# Tuning a minibinder against a fungal cyanovirin-N domain protein

Our target was a cyanovirin-N domain-containing protein from Microdochium trichocladiopsis, possibly just one domain of it. The site was a patch of strands and loops beside a short stretch of helix, and the binder had 65 residues.

The target sequence: MHFKTATIVALTASLGGNLFTSAAPVADVTIPKTLEIREILGDKTISLGKRDGGFLGSCRNVRLDGGAKTWLVAECRNLSGGWPTSRLNMNRCFVNSNGRLGYLQNGGYGGSCDVGGSFLSPSNELVINCPGYNGVWSGTLAYRINDHITNASGQLMCFGGST

The starting binder: MRRHEIDRLADFIARRMGLTPRQAEGIRNVLYAQSGAGLEDLLRRSLRFLSDEDKAAVRRFVAEM

All structures and effects on binding were computed, and none was measured.

At the outset, binder residues Leu19, Gln23 and Phe49 gathered around the target's Phe119, while Val30 lay against its Gly139 and Thr140. The binder's Arg22 and Arg48 formed salt bridges with the target's Asp114 and Glu125, respectively. Each variant was compared with the best design so far, which I'll call the parent.

## Ile27→Met

Let's begin in the binder's second helix, where Ile27→Met was predicted to diminish binding sharply. Isoleucine had only grazed the target's Thr140, and with methionine the complex could not be modelled reliably. So faint a contact hardly explained the loss.

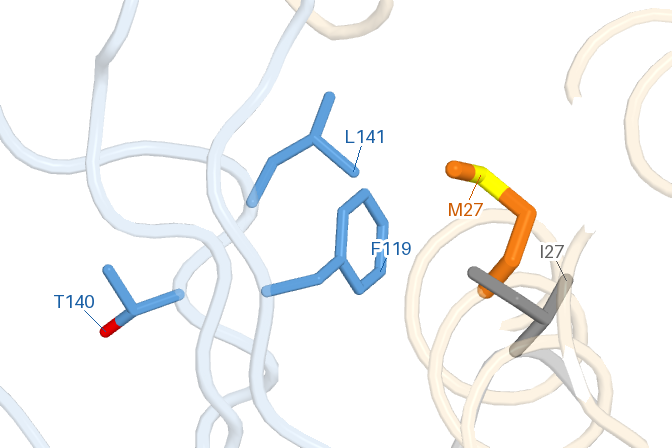
Ile27→Met near Phe119, Thr140 and Leu141, with the old side chain gray, the new one orange and target residues blue. The close-ups each come from a single predicted structure, whose polar contacts are dashed; only those that persist from model to model count as bonds in the text.

## Arg48→Tyr

In a binder loop, Arg48→Tyr was predicted to diminish binding. Arginine had paired with the target's Glu125 and hydrogen-bonded to the Ala142 backbone, though it lay near the like-charged Arg144. Tyrosine kept the hydrogen bond and leaned on Leu141 and Ala142. Even with new contacts from the binder's Ile27 and Phe49, that apparently did not repay the lost salt bridge.

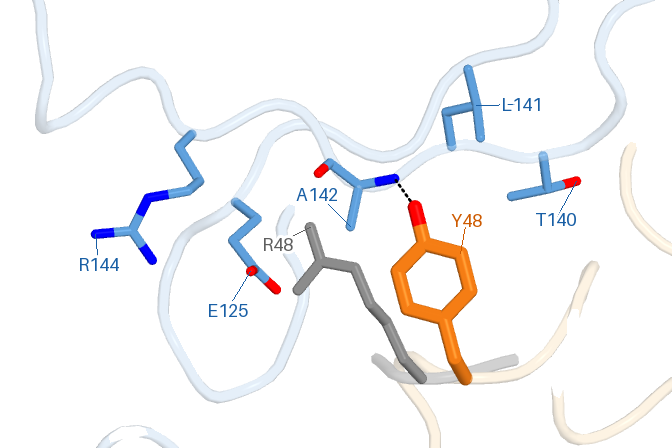
Arg48→Tyr with the target's Glu125, Leu141, Ala142 and Arg144.

## Arg22→Glu

Back in the second helix, Arg22→Glu was predicted to diminish binding greatly. Arginine had bridged to the target's Asp114 while lying across Gly116 and Gly117. The variant had no dependable placement, plausibly because one acid now faced another.

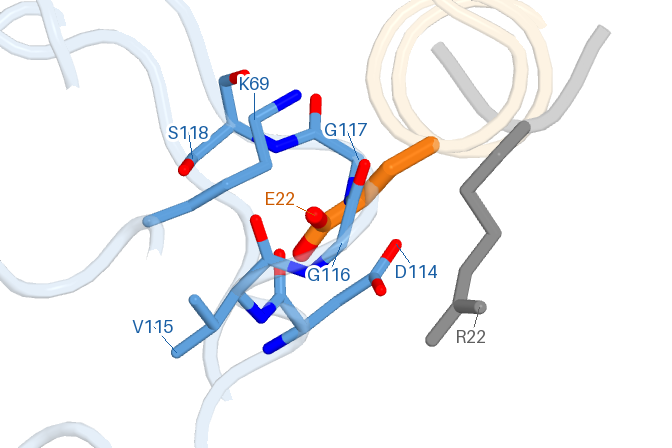
Arg22→Glu, laid onto the parent's pose, near the target's Asp114, Gly116 and Gly117.

## Arg48→Glu

The same charge reversal in the loop, Arg48→Glu, was also predicted to diminish binding greatly, and its pose was uncertain. Glutamate might have suited the target's Arg144, but it could not pair with Glu125 and may have repelled it.

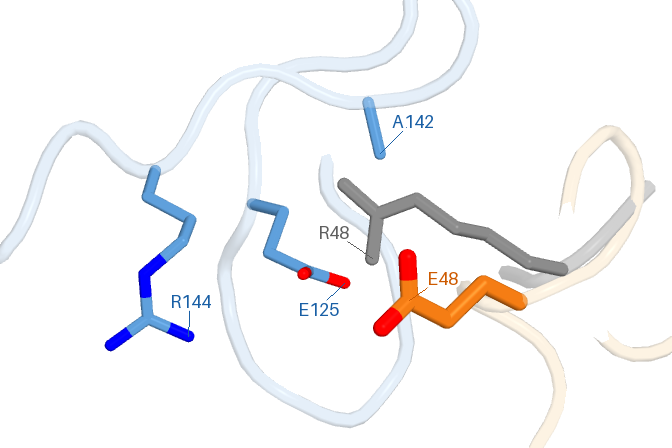
Arg48→Glu with the target's Glu125, Ala142 and Arg144.

## Phe49→Trp

Next door, Phe49→Trp was predicted to leave binding about the same. The larger ring still met the target's Phe119 and Val127 and also reached Ala142, while the binder's Gln23 lost touch with Phe119. Gain and loss may have cancelled, and the parent stayed.

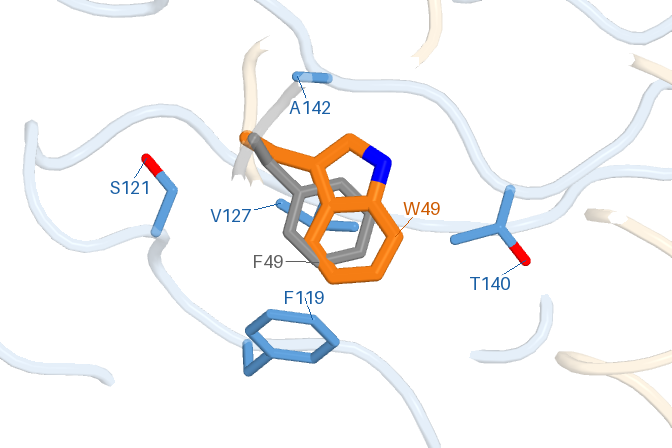
Phe49→Trp among the target's Phe119, Val127 and Ala142.

## Gln23→Asn

Shortening a second-helix side chain, Gln23→Asn, was predicted to diminish binding. Glutamine had rested against the target's Gly117 and Phe119 and hydrogen-bonded to the Ser118 backbone. No firm pose emerged with asparagine, which is one carbon shorter and perhaps lacked the reach.

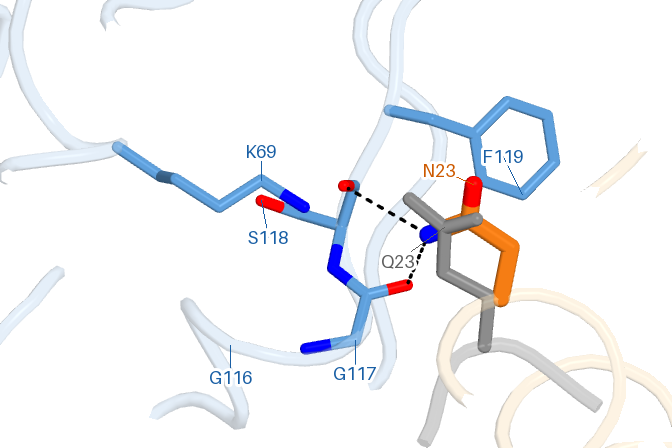
Gln23→Asn near the target's Gly117, Ser118 and Phe119.

## Arg22→Lys

Arg22→Lys kept the charge, yet was predicted to diminish binding. Lysine touched the target's Asp114 and preserved the salt bridge, but no longer covered Gly116 and Gly117. Glycines leave the backbone exposed, and I'd infer that arginine's broad, flat tip fitted there better.

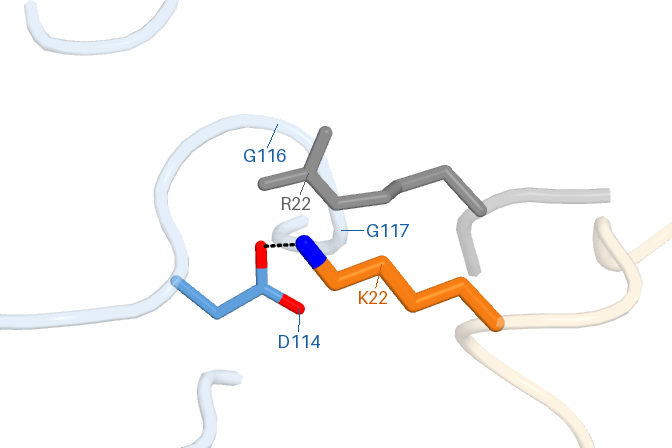
Arg22→Lys with the target's Asp114, Gly116 and Gly117.

## Arg22→Glu and Ser46→Thr

Together, Arg22→Glu and Ser46→Thr were predicted to diminish binding severely. Ser46, in the third helix, had just brushed the target's Thr140, and the variant's placement was unreliable. The charge reversal had been as damaging alone, so we learned little about threonine.

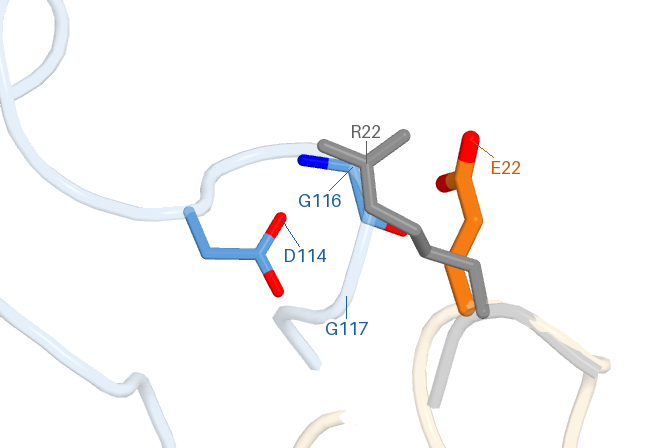
Arg22→Glu, laid onto the parent's pose, beside the target's Asp114, Gly116 and Gly117.

## Ile27→Phe

With Ile27→Phe, binding was predicted to diminish steeply, and no trustworthy complex emerged. Both methionine and phenylalanine had now fared poorly, suggesting that isoleucine's compact, branched shape mattered more than its glancing contact with the target's Thr140 implied.

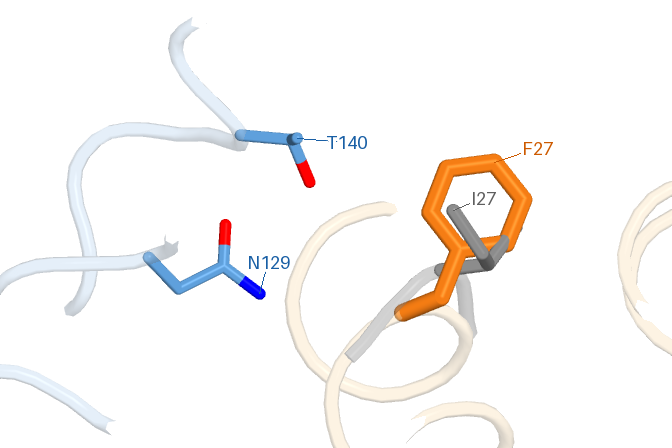
Ile27→Phe, laid onto the parent's pose, near the target's Asn129 and Thr140.

## Leu19→Met

In the loop before the second helix, Leu19→Met was predicted to diminish binding greatly. Leucine had nestled against the target's Phe119, whereas the variant's pose was unresolved. Methionine is hydrophobic too, so leucine's shape or lower flexibility may have counted.

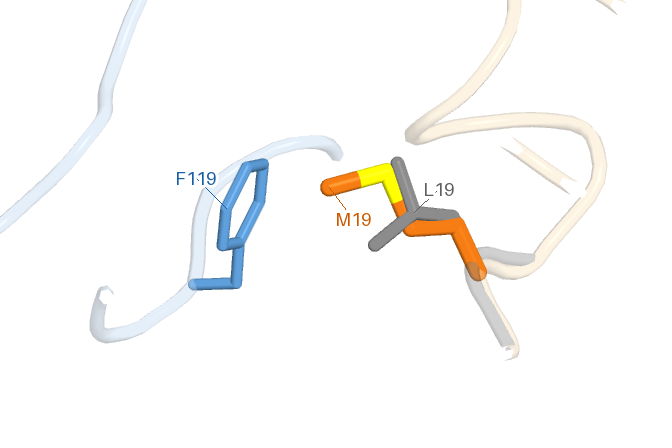
Leu19→Met, laid onto the parent's pose, beside the target's Phe119.

## Arg22→Phe

Arg22→Phe was predicted to diminish binding sharply, and it left the pose in doubt. A ring offers a flat face for the target's glycines but no charge for Asp114. Taken with lysine, this suggested that the position needed both charge and shape.

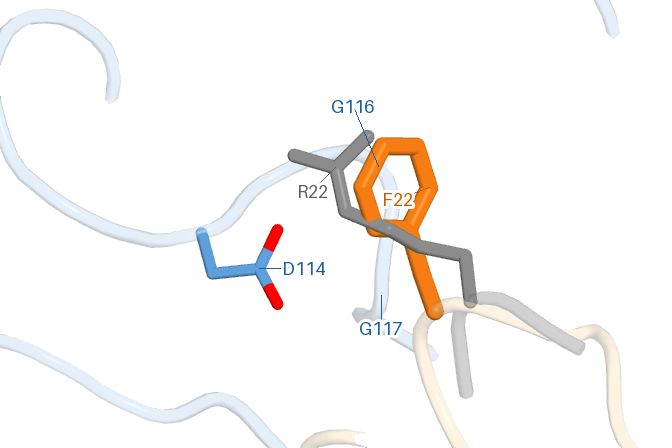
Arg22→Phe, laid onto the parent's pose, near the target's Asp114, Gly116 and Gly117.

## Gln23→Tyr

For Gln23→Tyr, binding was predicted to diminish greatly. This variant could not be placed with any certainty either. The rigid ring was perhaps too bulky for the space glutamine had filled along the target's Gly117, Ser118 and Phe119.

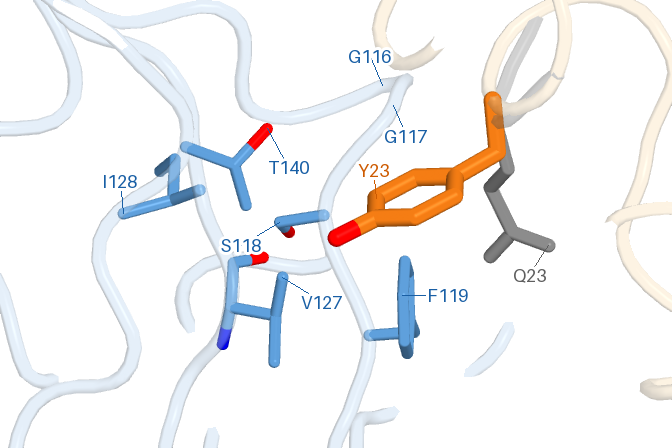
Gln23→Tyr, laid onto the parent's pose, near the target's Gly117, Ser118, Phe119 and Val127.

## Gly26→Ala

Adding a methyl group in the second helix, Gly26→Ala, was predicted to boost binding. Glycine had skimmed the target's Asn129 and Thr140, while alanine settled against Gly117. The binder's Met17 also gained contact with Pro122, and its Ile27 with Phe119. The methyl probably filled a small gap, and alanine favors helices more than glycine does. This variant became the parent.

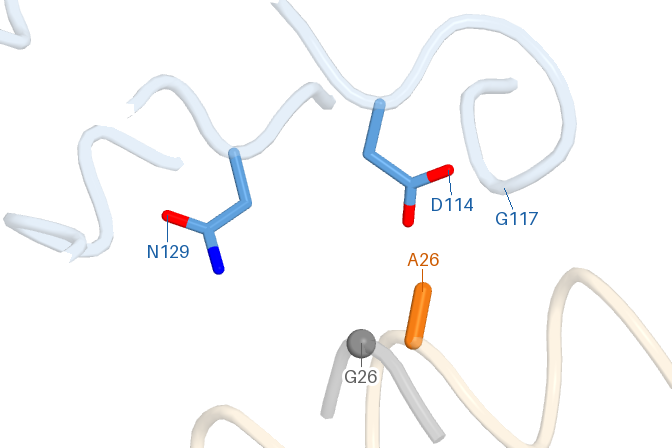
Gly26→Ala with the target's Asp114, Gly117 and Asn129.

## Ala10→Val and Ser46→Asp

The pair Ala10→Val and Ser46→Asp was predicted to boost binding. Position 10, in the first helix, made no lasting target contact with either side chain. Ser46 had grazed the target's Leu141, whereas aspartate made a backbone hydrogen bond with Thr140, which the binder's Phe49 now touched too. Neither change was tried alone, so neither could take the credit. Both were carried forward.

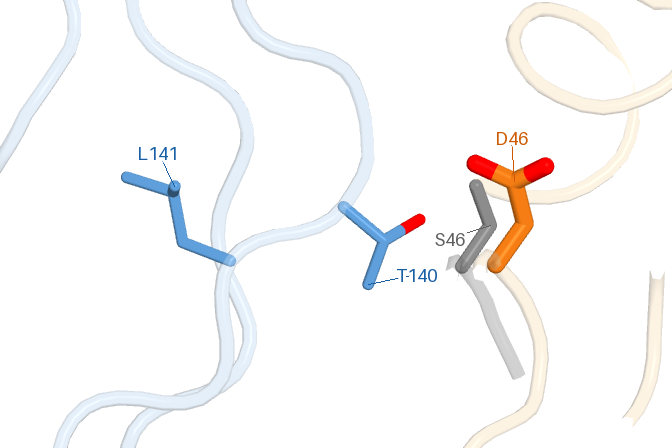
Ser46→Asp beside the target's Thr140 and Leu141.

## Gln23→Tyr and Arg59→Glu

On this new parent, Gln23→Tyr with Arg59→Glu was predicted to diminish binding greatly. Position 59, in the fourth helix, stayed clear of the target. Tyrosine left the target's Gly117 and Ser118, spread over Phe119, Ser121, Pro122 and Val127, and hydrogen-bonded to the Leu141 backbone. The binder shifted toward Leu141, and its Met17 and Leu19 lost their contacts. Given its earlier showing, tyrosine was the likelier cause.

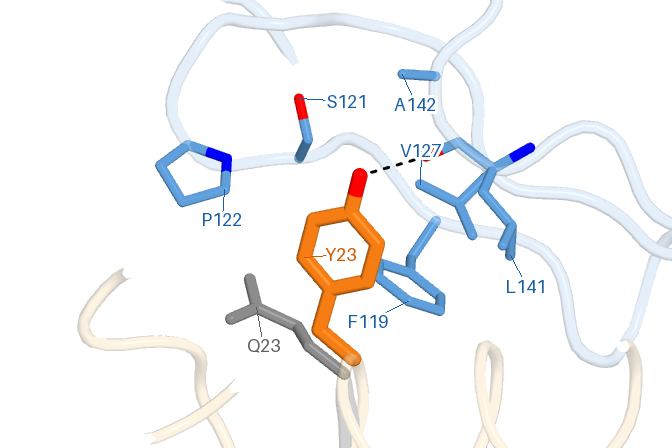
Gln23→Tyr, with the old binder laid onto the new pose, near the target's Phe119, Pro122, Val127 and Leu141.

## Ala26→Gly

Taking the methyl away again, Ala26→Gly, was predicted to diminish binding steeply. Contact with the target's Gly117 vanished and the pose slid, pulling the binder's Met17 off Phe119 and Pro122, and its Ile27 off Phe119. Arg48 regained a salt bridge to the target's Glu125, which the parent lacked, but that did not compensate. Alanine appeared to help seat the whole interface.

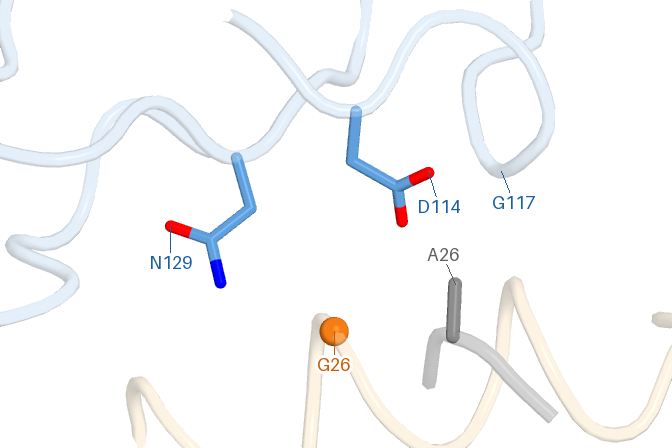
Ala26→Gly with the target's Asp114, Gly117 and Asn129.

## Gln23→Tyr and Arg48→Tyr

Combining Gln23→Tyr with Arg48→Tyr was predicted to diminish binding severely. The binder adopted a different pose, with Tyr23 again away from the target's Gly117 and over toward Pro122 and Leu141. At position 48, a hydrogen bond moved from the Thr140 backbone to that of Ala142. Each change had been unfavorable alone, and their shares here could not be separated.

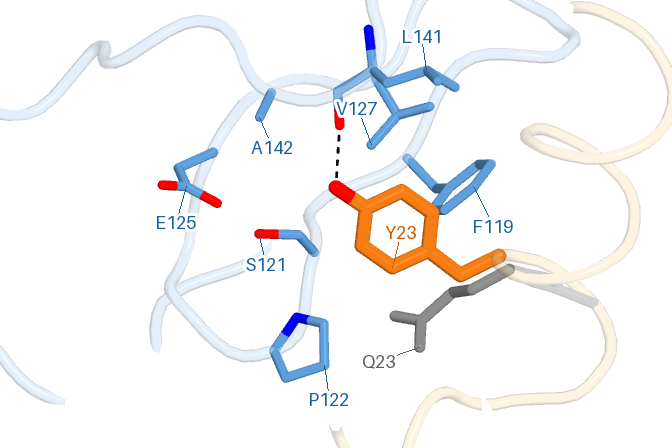
Gln23→Tyr, with the old binder laid onto the new pose, near the target's Phe119, Pro122, Leu141 and Ala142.

## Ser51→Ile

Ser51→Ile, a loop change, was predicted to diminish binding. Isoleucine pressed against the target's Pro122, which serine had scarcely reached. However, the binder's Met17 lost Phe119 and its Asp46 lost the hydrogen bond to Thr140, so the added bulk may have disturbed the fit elsewhere.

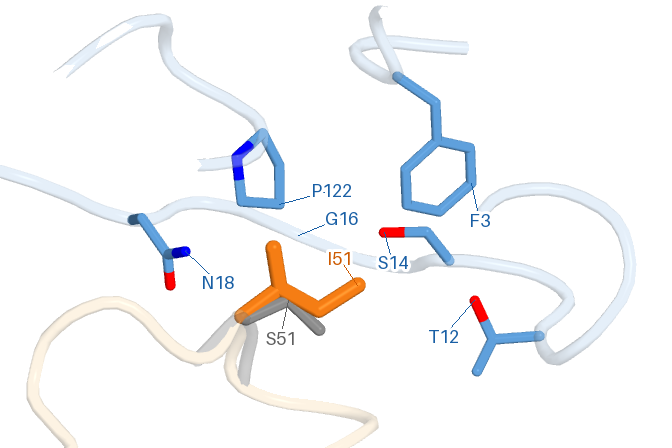
Ser51→Ile, with the old binder laid onto the new pose, near the target's Pro122.

## Gln23→Glu

Swapping amide for acid, Gln23→Glu, was predicted to boost binding. Glutamate, nearly the same shape, stayed against the target's Gly117 and Phe119 and formed a salt bridge with Lys69. That pairing seemingly outweighed losing both the Ser118 hydrogen bond and the contact between the binder's Met17 and Phe119. The change was kept.

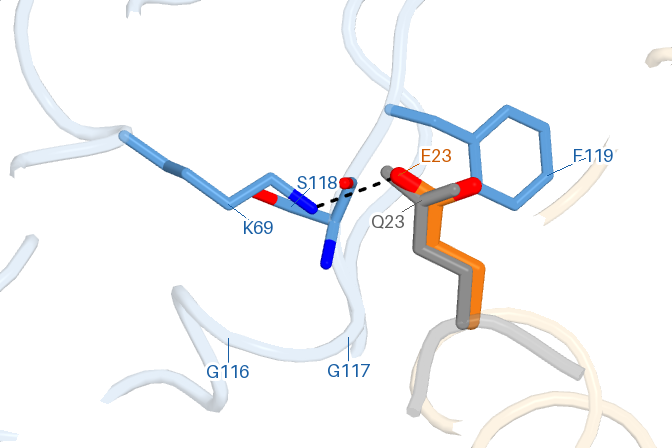
Gln23→Glu with the target's Lys69, Gly117, Ser118 and Phe119.

## What this target wants from a binder

The best design carried Ala10→Val, Gln23→Glu, Gly26→Ala and Ser46→Asp. Its interface was modelled with confidence, and the changes together were predicted to boost binding greatly over the start.

The final sequence: MRRHEIDRLVDFIARRMGLTPREAEAIRNVLYAQSGAGLEDLLRRDLRFLSDEDKAAVRRFVAEM

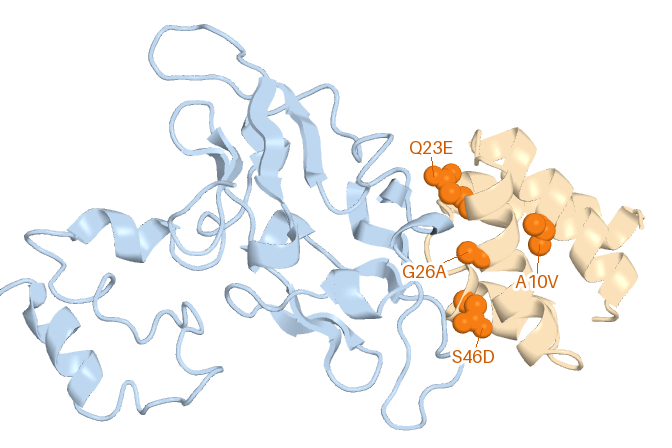
The final complex, with the target pale blue, the binder pale orange and side chains that differ from the start as orange spheres.

The predictions favored a close hydrophobic fit around the target's Phe119, supplied by the binder's Leu19, Ile27 and Phe49, with tryptophan tolerated at 49 and Met17 resting on the target's Pro122. Along the target's glycine stretch, they favored arginine at binder position 22 to pair with Asp114, glutamate at 23 to pair with Lys69, and alanine at 26 against Gly117.

Near the target's Thr140 and Ala142, they favored Asp46, though only tested alongside Val10, and arginine at 48. That arginine ended up bonded to the Ala142 backbone, so its original salt bridge appeared dispensable.

They disfavored acids at binder positions 22 and 48, rings at 22, 23, 27 and 48, glycine at 26 and isoleucine at 51. Even close substitutes, such as methionine at 19 or 27, lysine at 22 and asparagine at 23, were predicted to diminish binding. On this surface, the predictions rewarded precise fit and well-placed charge over added bulk.